# Designing a minibinder for a PadR family transcriptional regulator from the TACK group

Target sequence: MAVINAPPGLLKALILKEASRAPLSAIKLIEKIGERTGGIWRPSPGSIYYLTNELESKGFLKKLKVEEERYPKYIITLKGKEELENIVIASKKDILKILTILKLYAEVTEDQNLMQDLENACKNITLI

Starting binder: SEEEEAGFFSNEERRELLQKVDILMVFILFIYGDDDEEEEDDDDDEAEAAAVYSIIRFLRRFKRAIIRQMRAA

Backbone model:
Amino acid sequence: MAVINAPPGLLKALILKEASRAPLSAIKLIEKIGERTGGIWRPSPGSIYYLTNELESKGFLKKLKVEEERYPKYIITLKGKEELENIVIASKKDILKILTILKLYAEVTEDQNLMQDLENACKNITLI
Amino acid sequence: SEEEEAGFFSNEERRELLQKVDILMVFILFIYGDDDEEEEDDDDDEAEAAAVYSIIRFLRRFKRAIIRQMRAA
């Protein structure tokens, strides 16, 4: 299957995370998502601009004025870092729920190495 | 728990599951994937980055197993 739209919460998390590393460029983020998903997901520039404007209005991002660039960049604010931290904390519980669901499907495969990898993955969620 | 008894998952259910796995892998790689250097010294250590790799390794292997089931069904 070709391109899918990600849930809004996923794109918000990726925007905040990438803005926490360096000033956010929508074009660079789209490229990074496309590369890491093997082309399965490539969000539109409009989707990223819409969401970054919303996050700025809520105080999570701050727009940088870059006179010689057509597209704005954004940096994360302290409030944005706190929101990202909350997302990360909540995500561990959600990941464990998903892995528990995957256990049902993995058991049907009767692949002992896969079941060992699942067990290790569940353990390692608590470490990150 | 019908699913524990089953070889009865439909390919539609499997396809939806693969999409959820892809979304999860994207999230983990972007949010937790900051540590890149351990491969140079020791990949199997209990370091934090090894935890991310083990989760991604499982998810990739899980996808391959599900795809095999889809071809067999």

All structures here are computer models, so every effect on binding is a prediction rather than a measurement.

## Mutant 1: F27T, D34N, A51Y, F62L

Problem: Binder F27 packs against target L10, I87, S91 and I95, and F62 against target L102, Y105, A106 and L114. Binder D34 pairs with target R21, while A51 meets target N124. What follows from replacing all four?

Solution: The mutant ranks far lower, so the starting binder remains the working design. T27 retains only I95, L62 only L102 and L114, and N34 loses the salt bridge. Y51 adds target L127 and I128, probably too little to offset two missing aromatic rings.

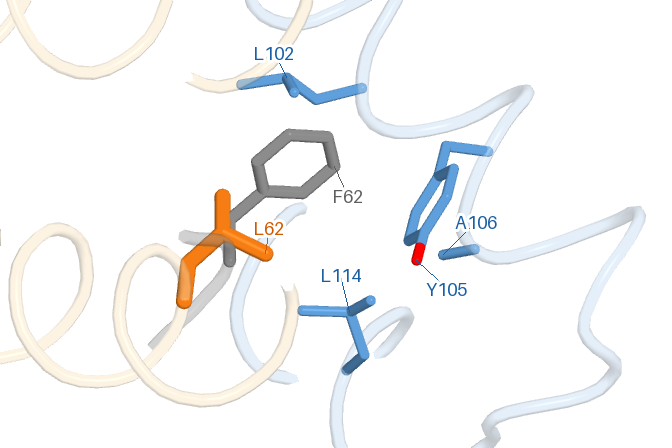
F62L beside target L102, Y105, A106 and L114, with the old side chain gray, the new one orange and target residues blue. These views use one predicted model apiece and draw its polar contacts as dashes; the text goes by what most predictions agree on, which may be fewer bonds.

## Mutant 2: A65E, Q69K

Problem: In the binder's second helix, A65 grazes target T109 and L114, and Q69 grazes target V108 and T109. How do charges fare here?

Solution: They are predicted to be tolerated, without improving on the working design, which stays. E65 packs against target L114 but approaches the like-charged D111, effects that may cancel. K69 makes only glancing contact.

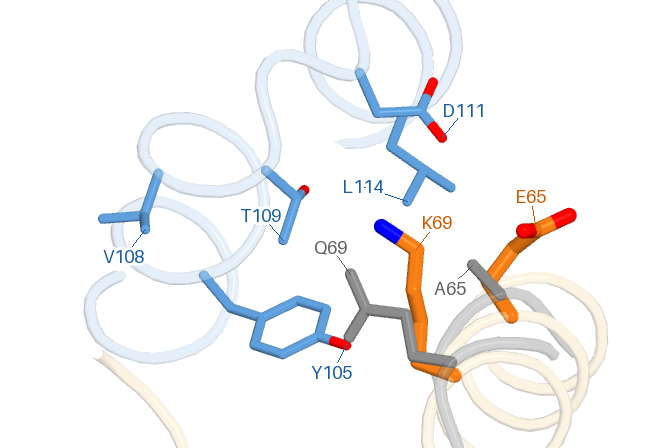
Q69K and A65E with target Y105, V108, T109, D111 and L114.

## Mutant 3: E3M, A6I, F9L, R61N

Problem: In the binder's opening loop, E3 and A6 have no lasting partners, while F9 lies on target Y105 and V108. Binder R61 forms a salt bridge with target D117. What do these substitutions change?

Solution: The ranking is essentially level, and they are not adopted. L9 holds Y105, I6 takes over V108, and M3 stays free. N61 hydrogen-bonds to D117. Each lost interaction has a stand-in, which may explain the tie.

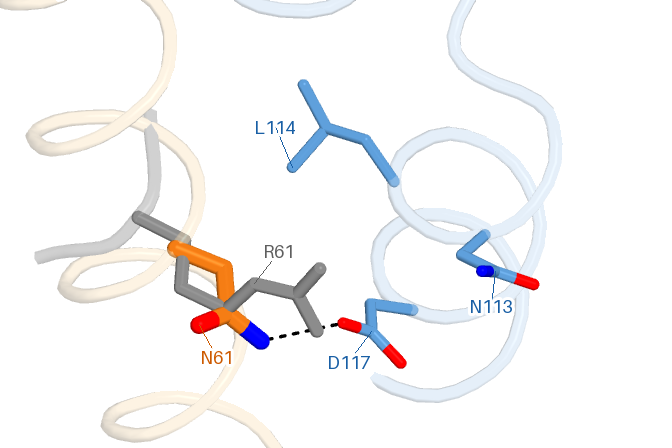
R61N near target N113, L114 and D117.

## Mutant 4: F9N, L17F, L29K, S54A

Problem: Binder F9 covers target Y105 and V108, and L17 covers target L102 and Y105. The backbone of binder L29 hydrogen-bonds to target R36, and S54 bonds to target N124. Where does this combination rank?

Solution: It ranks lower and is dropped. F17 preserves both partners, but N9 and K29 disengage, and A54 lacks the hydroxyl for its bond. A lysine may also be unwelcome near the positive R36, though the loss cannot be pinned on one substitution.

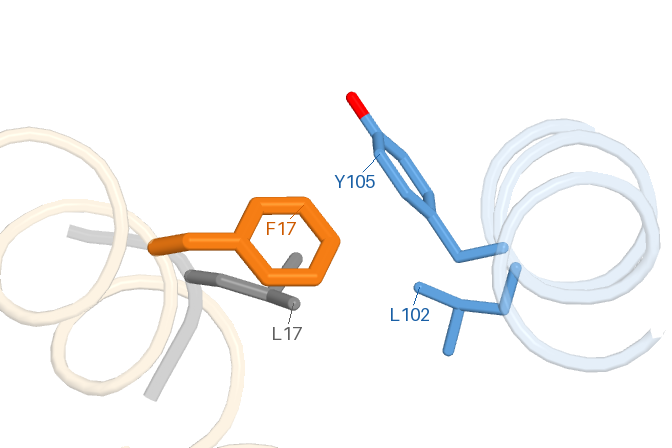
L17F beside target L102 and Y105.

## Mutant 5: E3A, I31L, R61K, R71A

Problem: Binder I31 packs against target A13 and K17, with a backbone hydrogen bond to the latter. Binder R61 pairs with target D117, while E3 and R71 have no steady contacts. What is the effect?

Solution: This mutant underperforms in silico. K61 maintains the salt bridge and both alanines remain free. L31 keeps the packing but loses the backbone bond, suggesting that side-chain branching may matter at the end of the binder's first helix.

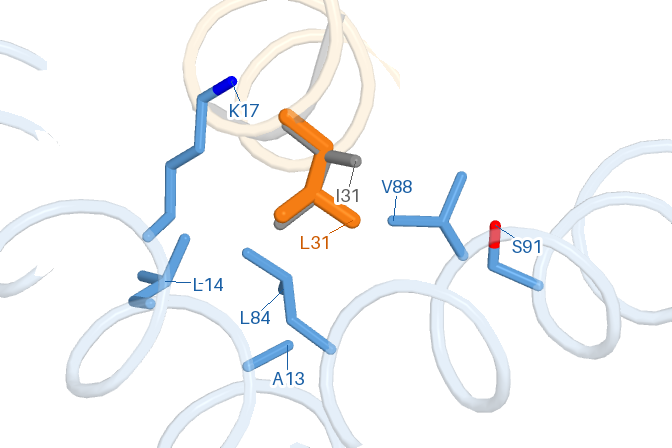
I31L among target A13, L14, K17, L84, V88 and S91.

## Mutant 6: A65F, Q69M

Problem: Binder A65 and Q69 only skim the target around T109. What happens with greasier side chains?

Solution: The pair is predicted to be damaging. F65 rests on target T109, while M69 finds no stable partner. Burying little of the added hydrophobic surface could be a factor, but the contacts offer no clear explanation.

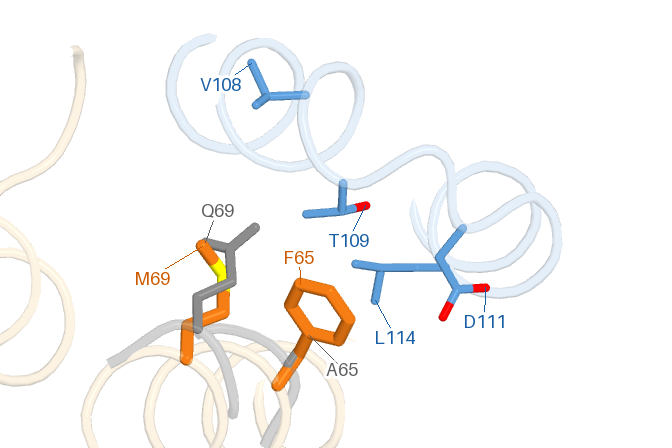
A65F and Q69M with target V108, T109, D111 and L114.

## Mutant 7: E3A, A6Y, F9M, F62Y

Problem: Binder E3 and A6 are unengaged, F9 touches target Y105 and V108, and F62 sits among target L102, Y105, A106 and L114. How does the mutant compare?

Solution: It ranks lower. A3 remains free, Y6 reaches target L104, and M9 keeps only Y105. Y62 retains its neighbors and hydrogen-bonds to the backbone of target L102. Losing V108, or placing a hydroxyl in a largely nonpolar site, may outweigh these gains.

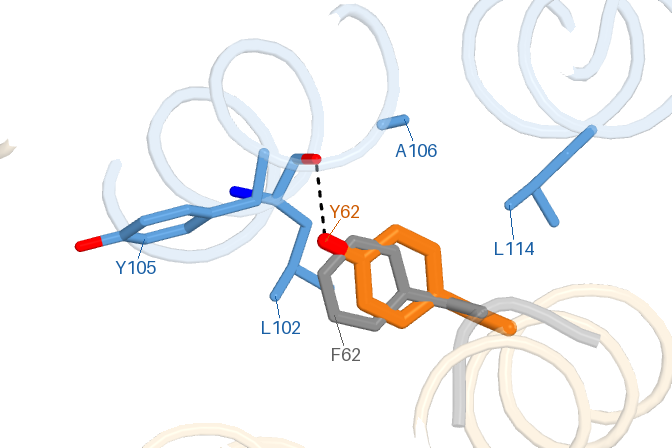
F62Y among target L102, Y105, A106 and L114.

## Mutant 8: D22W, F27T

Problem: In the binder's first helix, D22 brushes target I40, and F27 lies between target L10, I87, S91 and I95. What comes of enlarging one and shrinking the other?

Solution: The prediction is severely damaging, and no reliable bound arrangement emerges. F27T also appears in mutant 1, which casts suspicion on losing that ring, although the bulky W22 could contribute.

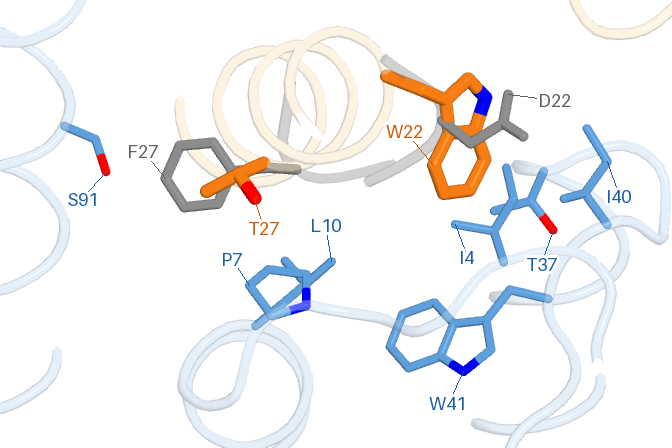
F27T and D22W with target I4, P7, L10, T37, I40, W41 and S91.

## Mutant 9: I31Y, R57N

Problem: Binder I31 contacts target A13 and K17, and binder R57 has slight contact with target D117. How do tyrosine and asparagine compare?

Solution: They underperform in silico. Y31 touches target K17 and V88 but gives up A13 and the backbone bond, while N57 has no steady partner. Binder Y32 loses its packing on V88, so the new ring may be displacing its neighbor.

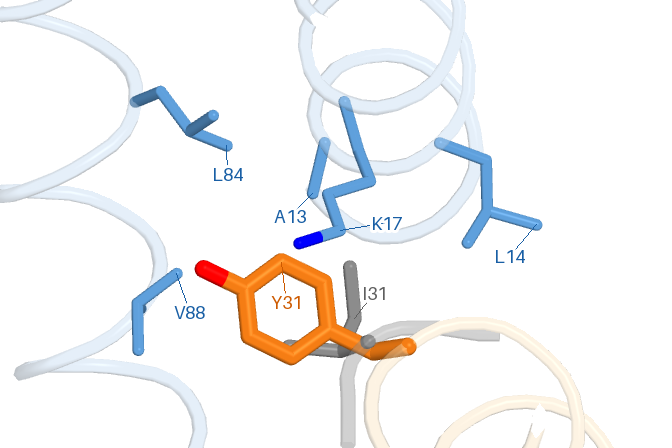
I31Y near target A13, L14, K17, L84 and V88.

## Mutant 10: V26W, F27W, I31E, A65Y

Problem: Binder V26 nestles against target L10, T37 and W41, with F27 also on L10. Binder I31 meets target A13 and K17, and A65 grazes target T109 and L114. How do three larger rings and an acid fare?

Solution: They rank much lower, and the complex cannot be modeled with confidence. Adjacent tryptophans plausibly overcrowd the surface around target L10, while E31 puts a charge where a hydrocarbon side chain used to pack.

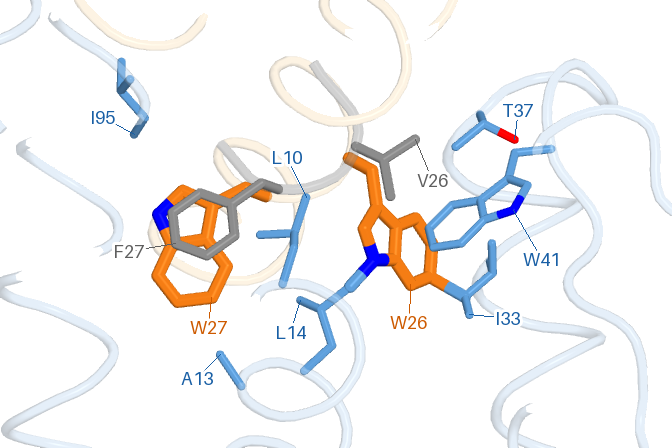
F27W and V26W with target L10, A13, L14, I33, T37, W41 and I95.

## Mutant 11: E3D, V21I, L59N, F62Y

Problem: Binder V21 and F62 both pack against target L102, which L59 touches lightly along with target L99. Binder E3 is free. What does this set do?

Solution: It underperforms badly in silico, leaving the binder's placement uncertain. Three substitutions converge on target L102, so added bulk and polarity may spoil that patch. Asparagine, a poor helix former, could also weaken the binder's second helix.

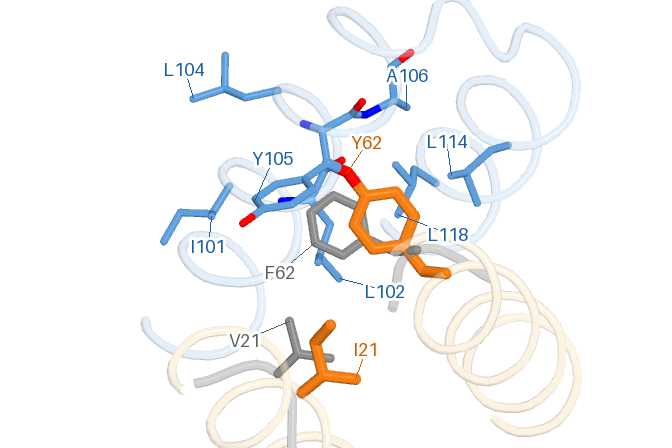
F62Y and V21I with target I101, L102, L104, Y105, A106, L114 and L118.

## Mutant 12: I31K, A51S

Problem: Binder I31 leans on target A13 and K17, and binder A51 on target N124. What happens when both become polar?

Solution: The ranking falls sharply, with no trustworthy model of the complex. Repulsion between binder K31 and target K17 is a reasonable guess, though A51S is not tested separately.

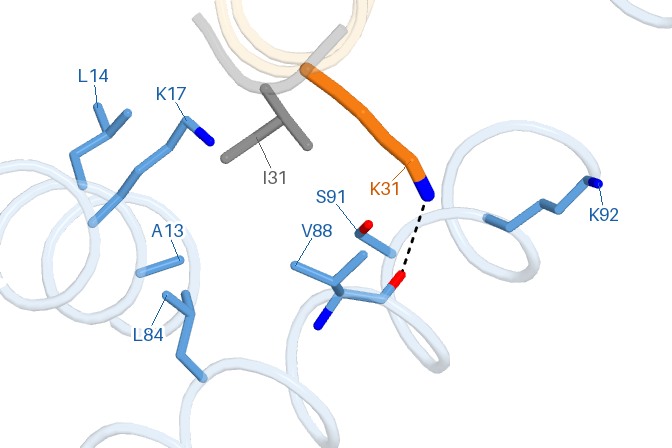
I31K near target A13, L14, K17, L84, V88, S91 and K92.

## Mutant 13: L17D, F27M, G33K, F62P

Problem: Binder L17 and F62 share target L102 and Y105. Binder F27 packs around target L10 and I95, and G33, in the connecting loop, skims target R21. What is the predicted result?

Solution: The combination is predicted to be highly damaging and gives no dependable bound structure. Proline disrupts helices, aspartate suits a hydrophobic patch poorly, and K33 could repel target R21. Any of these might contribute.

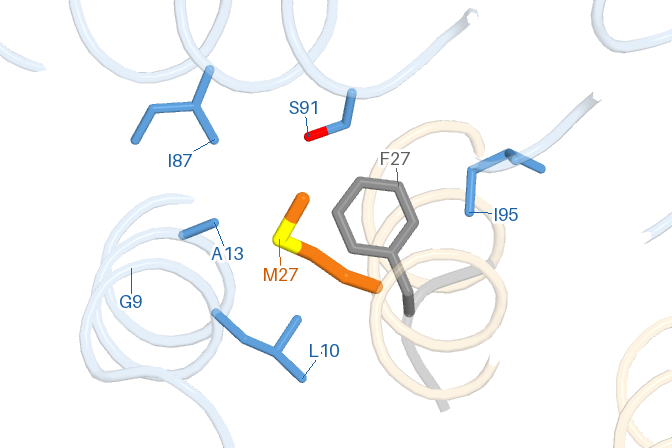
F27M with target G9, L10, A13, I87, S91 and I95.

## Mutant 14: L17M, F27M

Problem: Binder L17 contacts target L102 and Y105, while F27 contacts target L10, I87, S91 and I95. How does methionine perform at both sites?

Solution: It ranks lower, leaving the working design unchanged. M17 trades target L102 for I101, and M27 loses I87. The backbone bond from binder L29 to target R36 also disappears. Flexible chains may seat the helix less precisely, even though they remain hydrophobic.

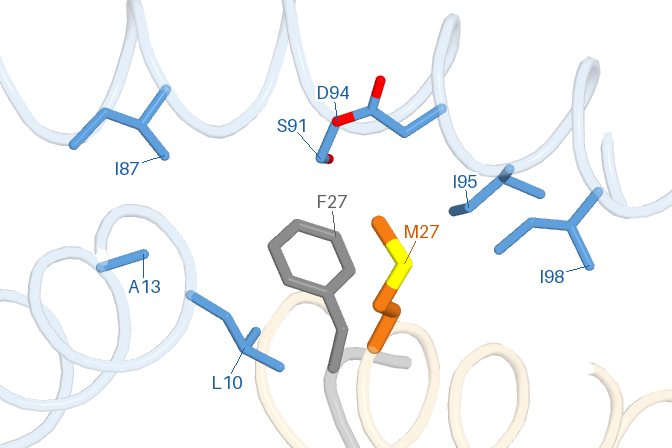
F27M beside target L10, A13, I87, S91, D94, I95 and I98.

## Mutant 15: E4D, Q69H

Problem: Binder E4 has no steady partner, and Q69 just reaches target V108 and T109. What do a shorter acid and an imidazole ring bring?

Solution: The pair is predicted to be advantageous and becomes the working design. H69 packs against target Y105 and T109 and hydrogen-bonds to Y105, which neither lysine nor methionine achieves here. With D4 still unengaged, histidine is the likelier contributor, though the two are only tested together.

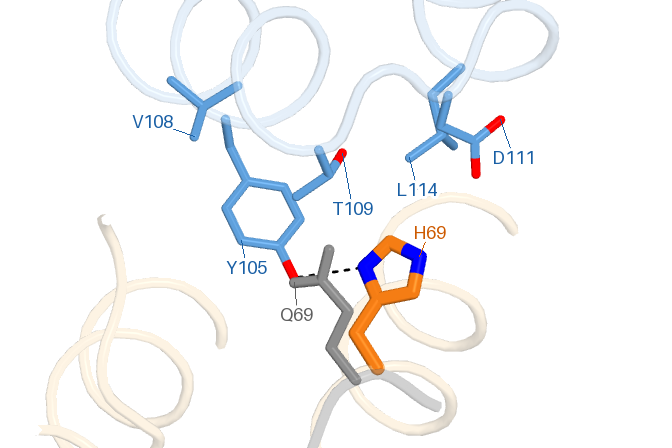
Q69H with target Y105, V108, T109, D111 and L114.

## Mutant 16: L17E, I31W, Y32F, I55E

Problem: In the updated working design, binder L17 touches target I101, L102 and Y105, and I31 touches target A13, K17 and V88. Binder Y32 lies on target V88 and I128, and I55 on target N124 and I125. How does replacing them turn out?

Solution: The mutant ranks far lower, with no convincing docked structure. Two glutamates replace hydrophobic packing residues, probably a costly exchange, and W31 may be too large for its site.

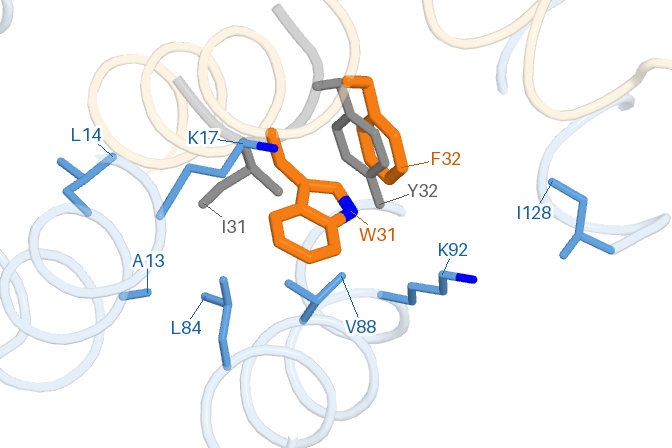
I31W and Y32F with target A13, L14, K17, L84, V88, K92 and I128.

## Mutant 17: L17F, K20Q

Problem: Binder L17 packs against target I101, L102 and Y105. One helical turn away, binder K20 lies along target I98 and I101. What is the effect of changing both?

Solution: The mutant strongly underperforms in silico. F17 loses L102, and Q20 only brushes I98, perhaps because glutamine has less hydrocarbon to pack than lysine. Binder D35 also loses its salt bridges to target R21 and R36, hinting at a wider shift.

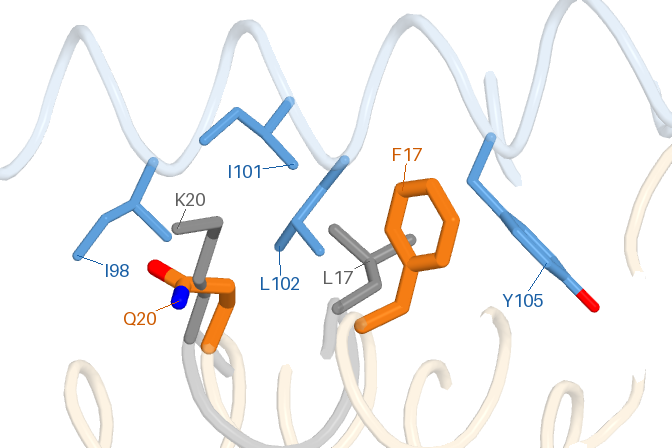
L17F and K20Q beside target I98, I101, L102 and Y105.

## Mutant 18: F9I, Y32A

Problem: Binder F9 now spans target L104, Y105 and V108, and Y32 covers target V88 and I128. What follows from removing both rings?

Solution: The change is predicted to be damaging and is discarded. I9 lets go of L104, and A32 scarcely reaches I128. Backbone bonds from binder F30 and G33 to target R21 vanish too, so the tyrosine may help position this end of the helix.

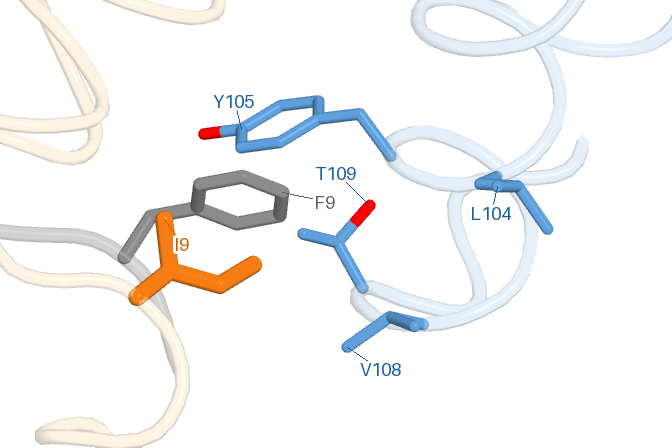
F9I against target L104, Y105, V108 and T109.

## Mutant 19: L24A, L29I, A50R, A51R

Problem: Binder L24 packs against target I95 and I98, and the backbone of L29 bonds to target R36. Binder A50 is free, while A51 touches target N124 and L127. Where does this mutant land?

Solution: It outperforms the working design in silico and replaces it. A24 keeps only I95, I29 adds packing on R36 while preserving the bond, R51 extends to target I128, and R50 stays free. Binder F27, I28 and V52 gain contacts with target V88, I95 and I128, respectively. The helices may settle more snugly, but no substitution can be credited alone. Y51 reaches the same partners in mutant 1, so that reach is no guarantee of improvement.

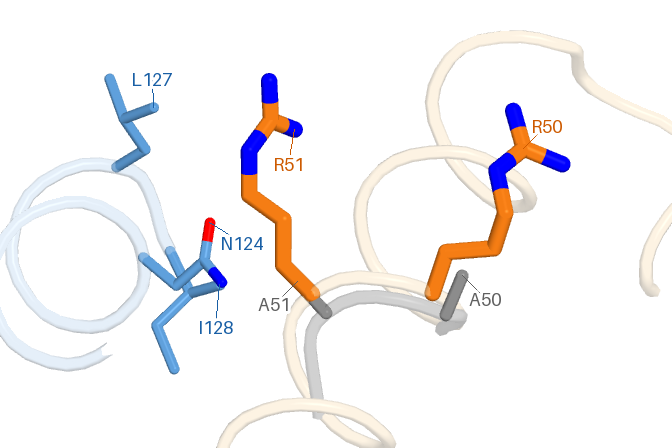
A51R and A50R near target N124, L127 and I128.

## The resulting design

Mutant 19 is the best design overall, carrying E4D, L24A, L29I, A50R, A51R and Q69H. It ranks higher than the starting binder, and its interface is predicted with confidence.

Final binder: SEEDEAGFFSNEERRELLQKVDIAMVFIIFIYGDDDEEEEDDDDDEAEARRVYSIIRFLRRFKRAIIRHMRAA

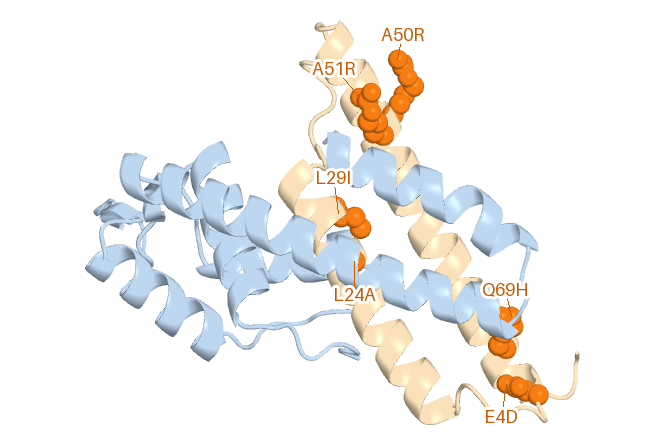
The whole final complex, with the target pale blue, the binder pale orange and side chains that differ from the start as orange spheres.

## What this target wants from a binder

The predictions favor two helices with closely fitted hydrophobic side chains. On the first, binder V26, F27, F30 and I31 cover the region around target L10, A13, L14 and I33. Phenylalanine is preferred at 27 and isoleucine at 31, since every mutant altering either ranks lower, although always with other substitutions present. Binder Y32 supplies a ring against target I128, while position 24 can be small.

A second patch, around target L102 and Y105, favors leucine at binder position 17 and phenylalanine at 62, supported by F9 and the long side chain of K20. Binder I55 and F58 continue the packing toward target L118, A121 and I125.

At the edges, the models favor side chains that combine packing with polar chemistry: histidine at binder position 69 against target Y105, and arginine at 51 along target L127 and I128. They also retain a partner for target D117 at binder position 61, and backbone bonds from binder positions 29, 30 and 33 to target R36 and R21.

The predictions argue against charges at binder positions 17, 31 and 55, bulkier residues at 26, 27 and 31, aromatic rings at 65, and proline within a helix. These cautions all come from combined substitutions, so each remains an inference.